Substitutions in an antibody Fv against a CdiA-CT RNase A domain

Target, a bacterial CdiA-CT RNase A domain-containing protein from Alphaproteobacteria: MMERVRKSQWGNLLAHGGLQRDVSFDSRESANDLVNRTLEINAQRVDEVAPGEKDRAYFTTRFGYRTGREAYITKDGVMYMRNTYGVAIYIVRDRRSSRGYHVQSAFPYNEGD

Starting Fv, numbered sequentially along each chain: VH: QVQLVQSGAEVKKPGSSVKVSCKASGGSIRKLIISWVRQAPGQGLEWMGWILKFFGMKNYAQKFQGRVIITADESSNTAYMELNSLKSEDTAVYYCAKNKPPDKPVPLGGLSLIFDIWGQGTMVTVSS VL: DIVLTQTPLSLPVSLGDQASISCRSSQSLVNPNGDTYLHWYLQKPGQSPKLLIYKVSNRFSGVPDRFSGSGSGTDFTLKISRVEAEDLGVYFCSQGTFQTPVTFGAGTKLELK

Modelled complex:
């Protein structure tokens, strides 16, 4: 089941993606959709935190389309922007939440870096 | 080889402002991550913030938020640090430093800040 | 902010001694890519700090091999196998990333007995 990111978690998503300006989702709507899809794909890892017994989980998912952009730097100091094709999520157990967890951070991500 | 040369010592009164310059040679200021670090007499090092002109990005230490302004001017190849509302406890040597390039290509989000080249320092004395 | 605690704050030595300086972090300094972001600087009297060792154990260009770094997670050590006069000064550990504030240890003054 797809669930929207809680209202209190939106600040972390946008602040993380915009705070350093090194990664960003394209929009709030795209970020919410990608986060929910990433949570659904990783439902077993999510269930280990709630209702399970783990305090937190970190997981990533690769998509077949662009999830956002990231800044990159080479060993010669050359900088450029590149597309990302994944999402990374960090969740924490939260007994105050009806779901039993909250998303602490979520950002566009490329595995294999 | 990049070098960083800073402006000369300054004596300031409380309540005033200071603007220290850091001129780069051997590389473009636009492509450097420049940090400002200060050291009060007999004390340790305190990071103030950084600028990366290429992406129009800055970050300030929370302690200095609202009082510090870090800028860079491509045409003069110079970074600047301005500290406002000076107090006697702002008496320190102010350094600029550039970040070391990574050993391999990395996303900026995973980049450690490692200061490989430092300016010579600028003494700022705040007294009545 | 991450706190770095150096011990000792003053280290009296004779030339030729071994020296060992500790830096402990309030949080793990290991990043997701497996690198650990703890660095060491030497500030000689009247000079700017100079980079000695980066990412725990990598000697910066021109740093003699009598300097070595070690440690993991939160506990780090800088060692000097045979202290020379040019090694006298204040040693600082440091951490920080593009996303997080840079912090320094309080410094360890290496001085003659």

All structures and changes in binding were computed predictions, not measurements.

1. The first round combined heavy-chain G109N with light-chain P32F/T100I. The Gly109 backbone had hydrogen-bonded to target Asp22, while Pro32 and Thr100 had no lasting contact. With these substitutions made, the binder was predicted to grip the target more tightly than the starting Fv, and it became the parent sequence. Asn109 lay against target Val23, Phe32 met Tyr58, Phe107 and Tyr109, and Ile100 found no partner. Heavy-chain Pro107 lost contact with target Glu70. The new aromatic cluster plausibly helped, although no substitution was tested alone.

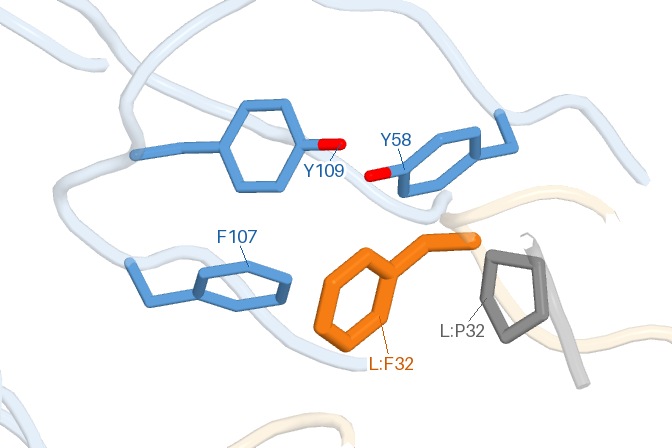
Light-chain P32F with target Tyr58, Phe107 and Tyr109, showing the old side chain in gray, the new one in orange and target residues in blue. Here and below, any dashes link polar atoms that lie close in one sampled model; the discussion ignores those that don't recur across predictions.

2. Heavy-chain K31Y/K104D/P105W came next. Lys31 had grazed target Met79, and Lys104 had grazed Ile73 and Lys75. Pro105 had rested on target Tyr72 and Thr74, with a hydrogen bond from its backbone to Tyr72. The predicted binding outlook was strongly negative, and the parent sequence was kept. No reliable pose emerged, so crowding by the much larger tryptophan remained only one possible cause.

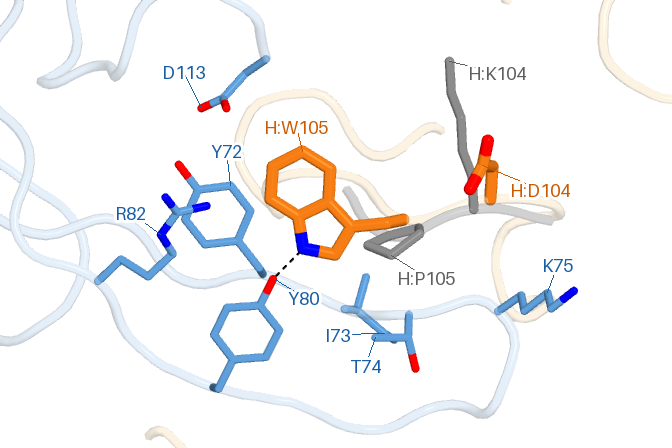
Heavy-chain K104D/P105W with target Tyr72, Ile73, Thr74 and Lys75.

3. Heavy-chain M57F/N109P replaced Met57, which had lain along target loop residues Gln20, Arg21 and Asp22, and Asn109, which had touched Val23. Compared with the parent sequence, the variant showed a large loss of predicted affinity and was dropped. It could not be placed with confidence. Both replacements were less flexible, and may have fitted this target loop poorly.

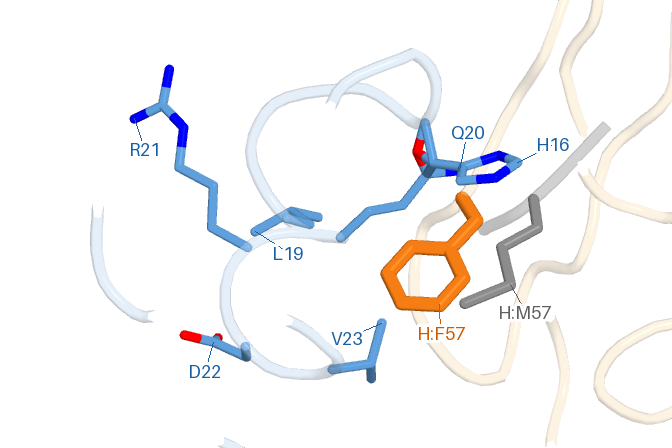
Heavy-chain M57F with target Gln20, Arg21, Asp22 and Val23.

4. Heavy-chain F55L was paired with light-chain F32R/Q99L. Phe55 had contacted target Gln20, Ala71, Met79, Tyr80 and Met81; Phe32 had contacted Tyr58, Phe107 and Tyr109; and Gln99 had hydrogen-bonded to Asp22. The substitutions sharply reduced computed affinity and were not kept. There was no dependable structure to inspect, but removing aromatic rings from separate patches together with a hydrogen-bonding amide could have weakened several parts of the interface.

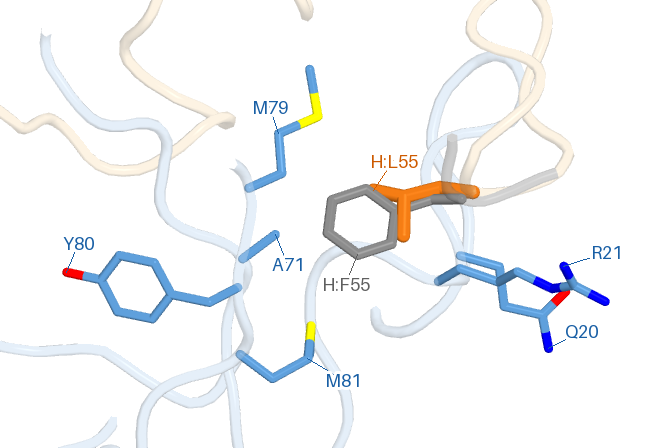
Heavy-chain F55L with target Gln20, Ala71, Met79, Tyr80 and Met81.

5. This round joined heavy-chain K104Q/P107M to light-chain F32I. Lys104 had brushed target Ile73 and Lys75, Pro107 had sat against Tyr72, and Phe32 had occupied the aromatic patch. Adding the set was expected to make binding much weaker, so the parent sequence stood. The pose was uncertain. Loss of either the proline's rigidity or the phenylalanine's flat ring might have contributed.

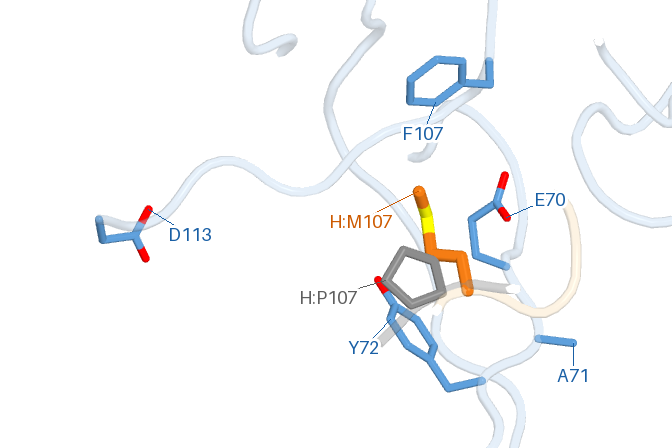
Heavy-chain P107M with target Glu70, Tyr72 and Asp113.

6. Heavy-chain F55R/P105W/V106M altered Phe55 on the patch around target Met79, Pro105 beside Tyr72 and Thr74, and Val106, whose backbone had paired with that of Ile73. Against the target, this form was predicted to perform far worse than the parent sequence and was set aside. No convincing complex was obtained. Arginine seemed ill suited to a largely nonpolar patch, though P105W had also been part of the loss in round 2.

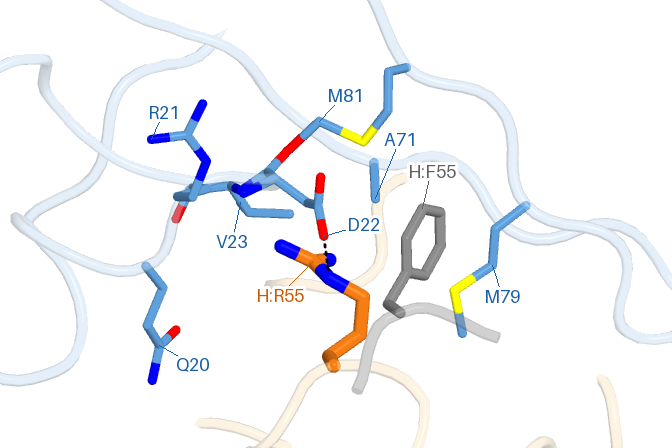
Heavy-chain F55R with target Gln20, Ala71, Met79 and Met81.

7. Heavy-chain P107E alone replaced the proline resting on target Tyr72. Once it was made, the binder was predicted to hold the target far more loosely than the parent sequence, which was retained. Glu107 touched target Tyr72 and Glu70, bringing like charges close together. The pose shifted: heavy-chain Met57 left target Gln20, Arg21 and Asp22 for Leu19 and Val23, and light-chain Phe98 also reached Leu19. Charge repulsion was a likely cause, perhaps compounded by losing the proline's restraint on the loop.

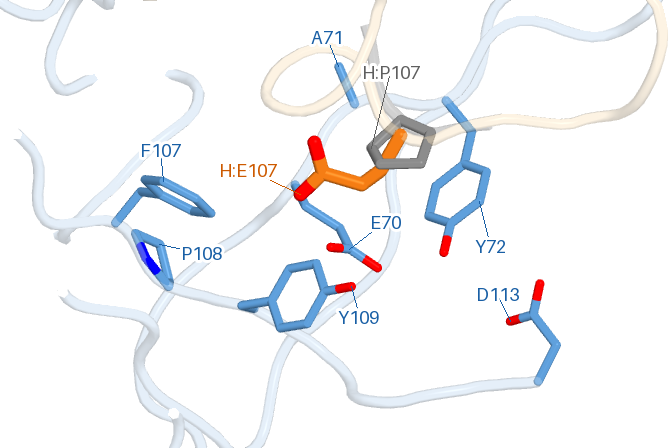
Heavy-chain P107E with target Glu70, Tyr72 and Asp113.

8. Light-chain Q99N shortened a side chain that had hydrogen-bonded to target Asp22. The predicted outlook for binding was positive, and the substitution entered the parent sequence. Asn99 kept the bond to target Asp22 and added one to Arg4. An amide can both donate and accept hydrogen bonds, and the shorter side chain apparently positioned it to serve both partners.

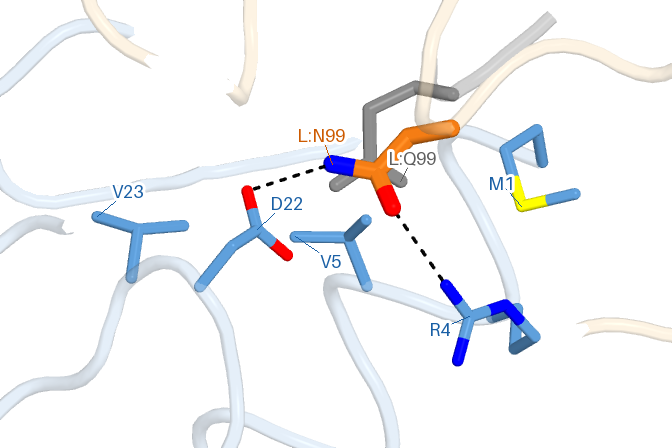
Light-chain Q99N with target Arg4 and Asp22.

9. Heavy-chain K31F/P107V was combined with light-chain N99F. Lys31 had skimmed target Met79, Pro107 had leaned on Tyr72, and Asn99 had bonded to Arg4 and Asp22. Relative to the parent sequence, this binder showed a steep loss of modelled affinity and was discarded. Its placement was unresolved. A phenylalanine side chain could not have supplied the amide's hydrogen bonds, but the heavy-chain changes may also have mattered.

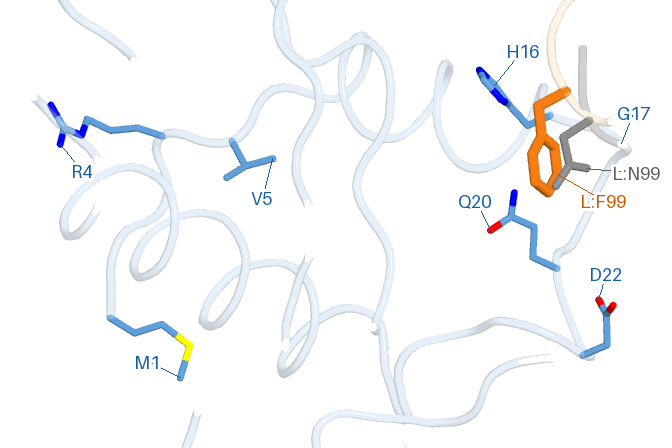
Light-chain N99F with target Arg4, Gln20 and Asp22.

10. Heavy-chain F55V/V106F changed Phe55, then against target Ala71, Met79, Tyr80 and Met81, and Val106, the backbone partner of Ile73. The pair greatly reduced predicted affinity and was not adopted. Phe106 preserved the backbone pairing, whereas Val55 only brushed target Ala71. In the shifted pose, heavy-chain Met57 traded target Arg21 and Asp22 for Val23, heavy-chain Pro101 gained Lys75 and Gly77, and heavy-chain Pro105 lost its hydrogen bond to Tyr72. Valine was probably too small to cover the surface the ring had occupied.

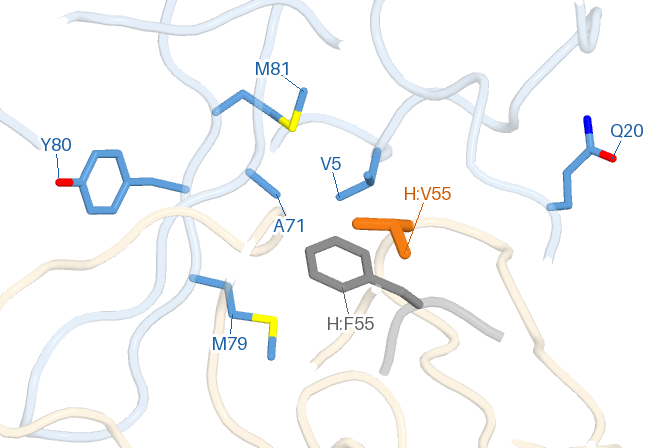
Heavy-chain F55V with target Ala71, Met79, Tyr80 and Met81.

11. Heavy-chain P101R/L111Q accompanied light-chain N33V. Pro101 had lightly touched target Lys75, Leu111 had lightly touched Ile73, and Asn33 had no stable contact. Adding these was expected to weaken binding greatly, and none was carried forward. Arg101 lay against target Asp76 and Gly77 and bonded to the Asp76 backbone, while Gln111 grazed target Ile73 and Val33 grazed Tyr109. Heavy-chain Pro105, however, lost its bond to target Tyr72 and its contact with Thr74. That disturbance may have outweighed the new contacts.

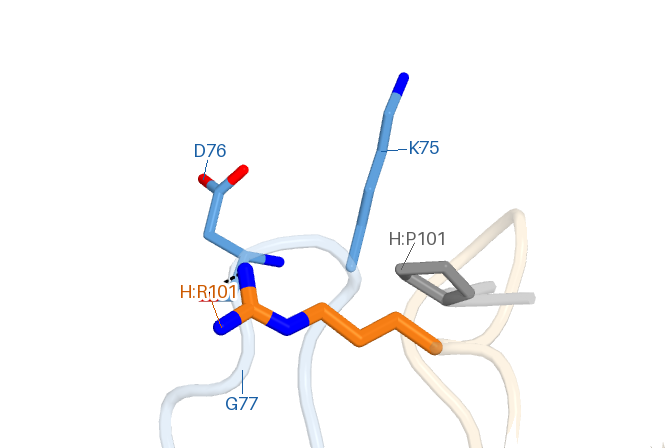
Heavy-chain P101R with target Lys75, Asp76 and Gly77.

12. Heavy-chain V106M/L111V changed neighbours of target Ile73: Val106 had paired with its backbone, and Leu111 had just reached it. This form was predicted to perform worse against the target than the parent sequence, which stayed in place. Both new residues kept those contacts, but the bond from heavy-chain Pro105 to target Tyr72 disappeared again. This suggested a subtle change in the shape of CDR-H3, the heavy-chain loop carrying these positions.

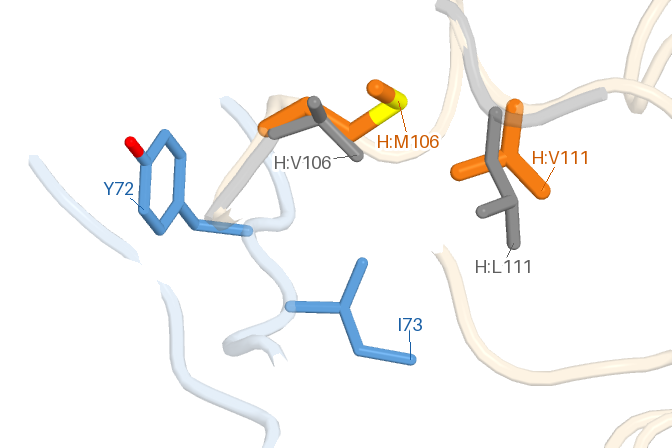
Heavy-chain V106M/L111V with target Tyr72 and Ile73.

13. Heavy-chain P105G/V106F replaced the proline contacting target Tyr72 and Thr74 and the valine paired with Ile73. With both changes made, the binder was predicted to grip more tightly than the parent sequence, which it replaced. Gly105 gave up the proline's packing but kept the backbone bond to target Tyr72, and Phe106 remained paired with Ile73. The contacts did not explain the gain. Since V106F was tolerated here, F55V looked the likelier source of the loss in round 10, although glycine may have helped accommodate the ring.

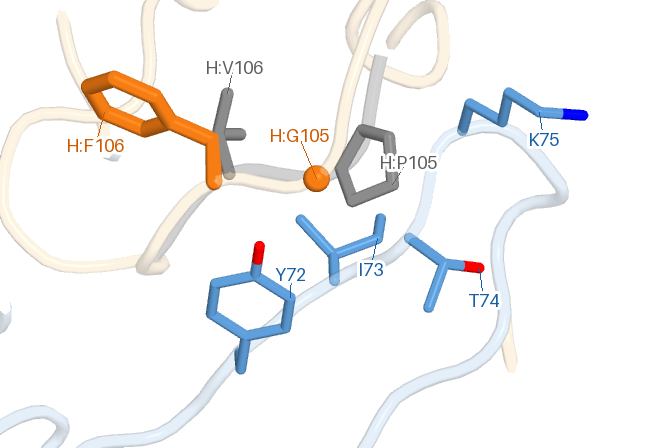
Heavy-chain P105G/V106F with target Tyr72, Ile73, Thr74 and Lys75.

14. Heavy-chain G110L put a side chain at a position with no persistent target contact. The computed binding outlook was negative, and glycine was kept. Leu110 reached target Phe107 and Tyr109, and the pose moved. The added hydrophobic contact may not have repaid the cost of repositioning the binder or restricting a flexible backbone.

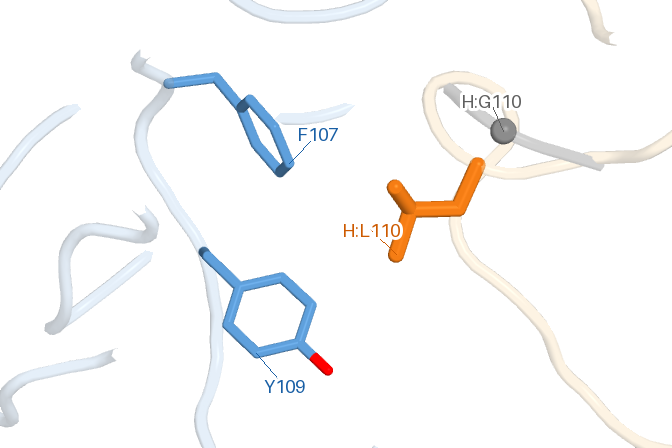
Heavy-chain G110L with target Phe107 and Tyr109.

15. Heavy-chain L52R/F54L/L111K changed Leu52 and Phe54, both against target Met79, and Leu111, against Ile73. In comparison with the parent sequence, the variant showed a large drop in predicted affinity and was rejected. No trustworthy pose was found. Placing charges against nonpolar target side chains was a plausible cause, though inseparable from the loss of the Phe54 ring.

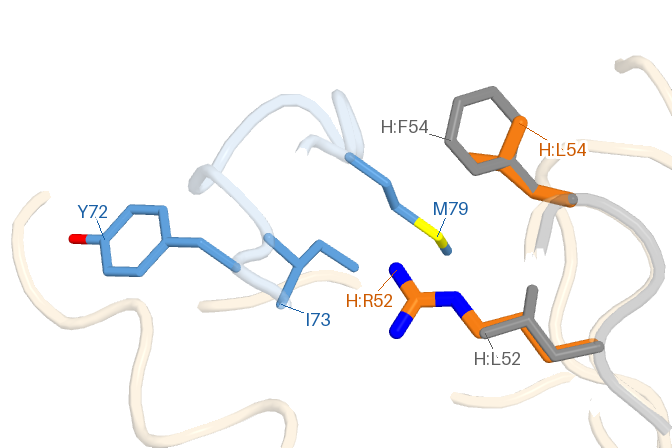
Heavy-chain L52R/F54L, overlaid on the parent pose, with target Tyr72, Ile73 and Met79.

16. Heavy-chain L108K replaced a leucine that had paired backbone to backbone with target Ala71 and nestled against Ala71 and Ile73. This single substitution severely reduced predicted affinity and was not retained. The variant had no well-defined binding position. Lysine could in principle make the same backbone bond, so the likely problem was its charge on a hydrophobic surface.

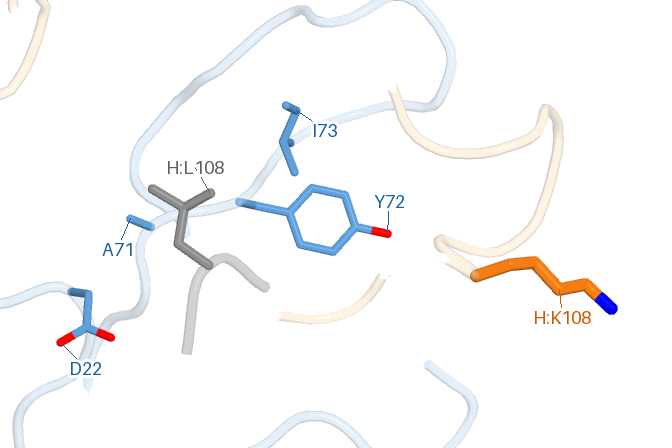
Heavy-chain L108K, overlaid on the parent pose, with target Asp22, Ala71, Tyr72 and Ile73.

17. Heavy-chain K31N changed the lysine in marginal contact with target Met79. Adding it was expected to leave binding about the same, and the parent sequence was kept. Asn31 skimmed target Gly77 and Met79, and the pose shifted. Neither side chain appeared to contribute much at this edge of the interface.

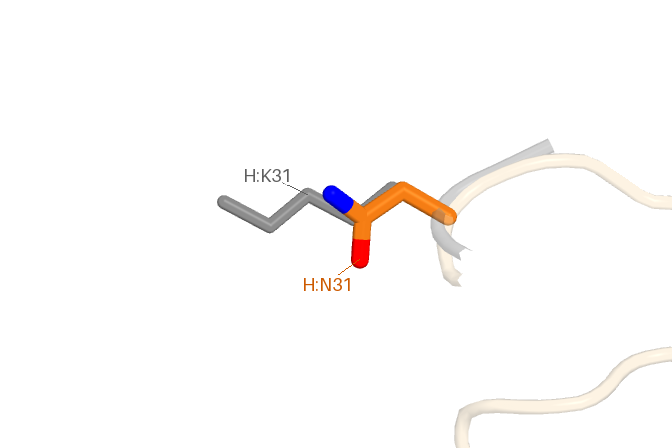
Heavy-chain K31N, with no target residue near enough to be drawn.

The best design came from round 13 and carried heavy-chain P105G/V106F/G109N and light-chain P32F/Q99N/T100I. It was predicted to bind far better than the starting Fv, with moderate confidence in the modelled interface.

Final sequence: VH: QVQLVQSGAEVKKPGSSVKVSCKASGGSIRKLIISWVRQAPGQGLEWMGWILKFFGMKNYAQKFQGRVIITADESSNTAYMELNSLKSEDTAVYYCAKNKPPDKGFPLNGLSLIFDIWGQGTMVTVSS VL: DIVLTQTPLSLPVSLGDQASISCRSSQSLVNFNGDTYLHWYLQKPGQSPKLLIYKVSNRFSGVPDRFSGSGSGTDFTLKISRVEAEDLGVYFCSQGTFNIPVTFGAGTKLELK

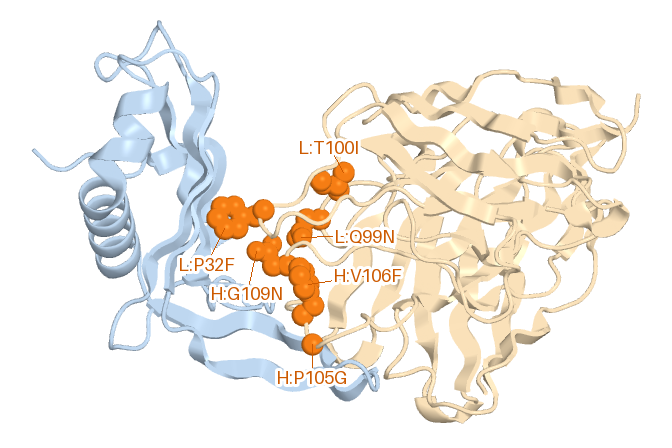
The whole final complex, with the target in pale blue, the binder in pale orange and side chains that differ from the start as orange spheres.

Overall, the predictions favored a heavy-chain loop running along the target strand from Ala71 to Ile73, held by backbone hydrogen bonds at positions 105, 106 and 108. The preferred heavy-chain residues there were Gly105 together with Phe106, a rigid Pro107 against target Tyr72, and a hydrophobic Leu108, with Pro102 and Leu111 also covering target Ile73. Alongside, the nonpolar heavy-chain residues Leu52, Phe54 and Phe55 gathered around target Met79. Every replacement of Phe55 accompanied a large predicted loss, although none was tested alone.

At the target loop from Gln20 to Val23, the predictions favored keeping heavy-chain Met57 and Asn109 and light-chain Phe98, with a short amide at light-chain position 99 to bond to target Asp22. Its additional bond to target Arg4 was absent from the final model. Light-chain Phe32 supplied an aromatic partner for target Tyr58 and Tyr109, though its individual benefit was not isolated. The clearest things to avoid, according to single-substitution predictions, were an acid at heavy-chain position 107 beside target Glu70, a positive charge in place of heavy-chain Leu108, and added bulk at heavy-chain Gly110.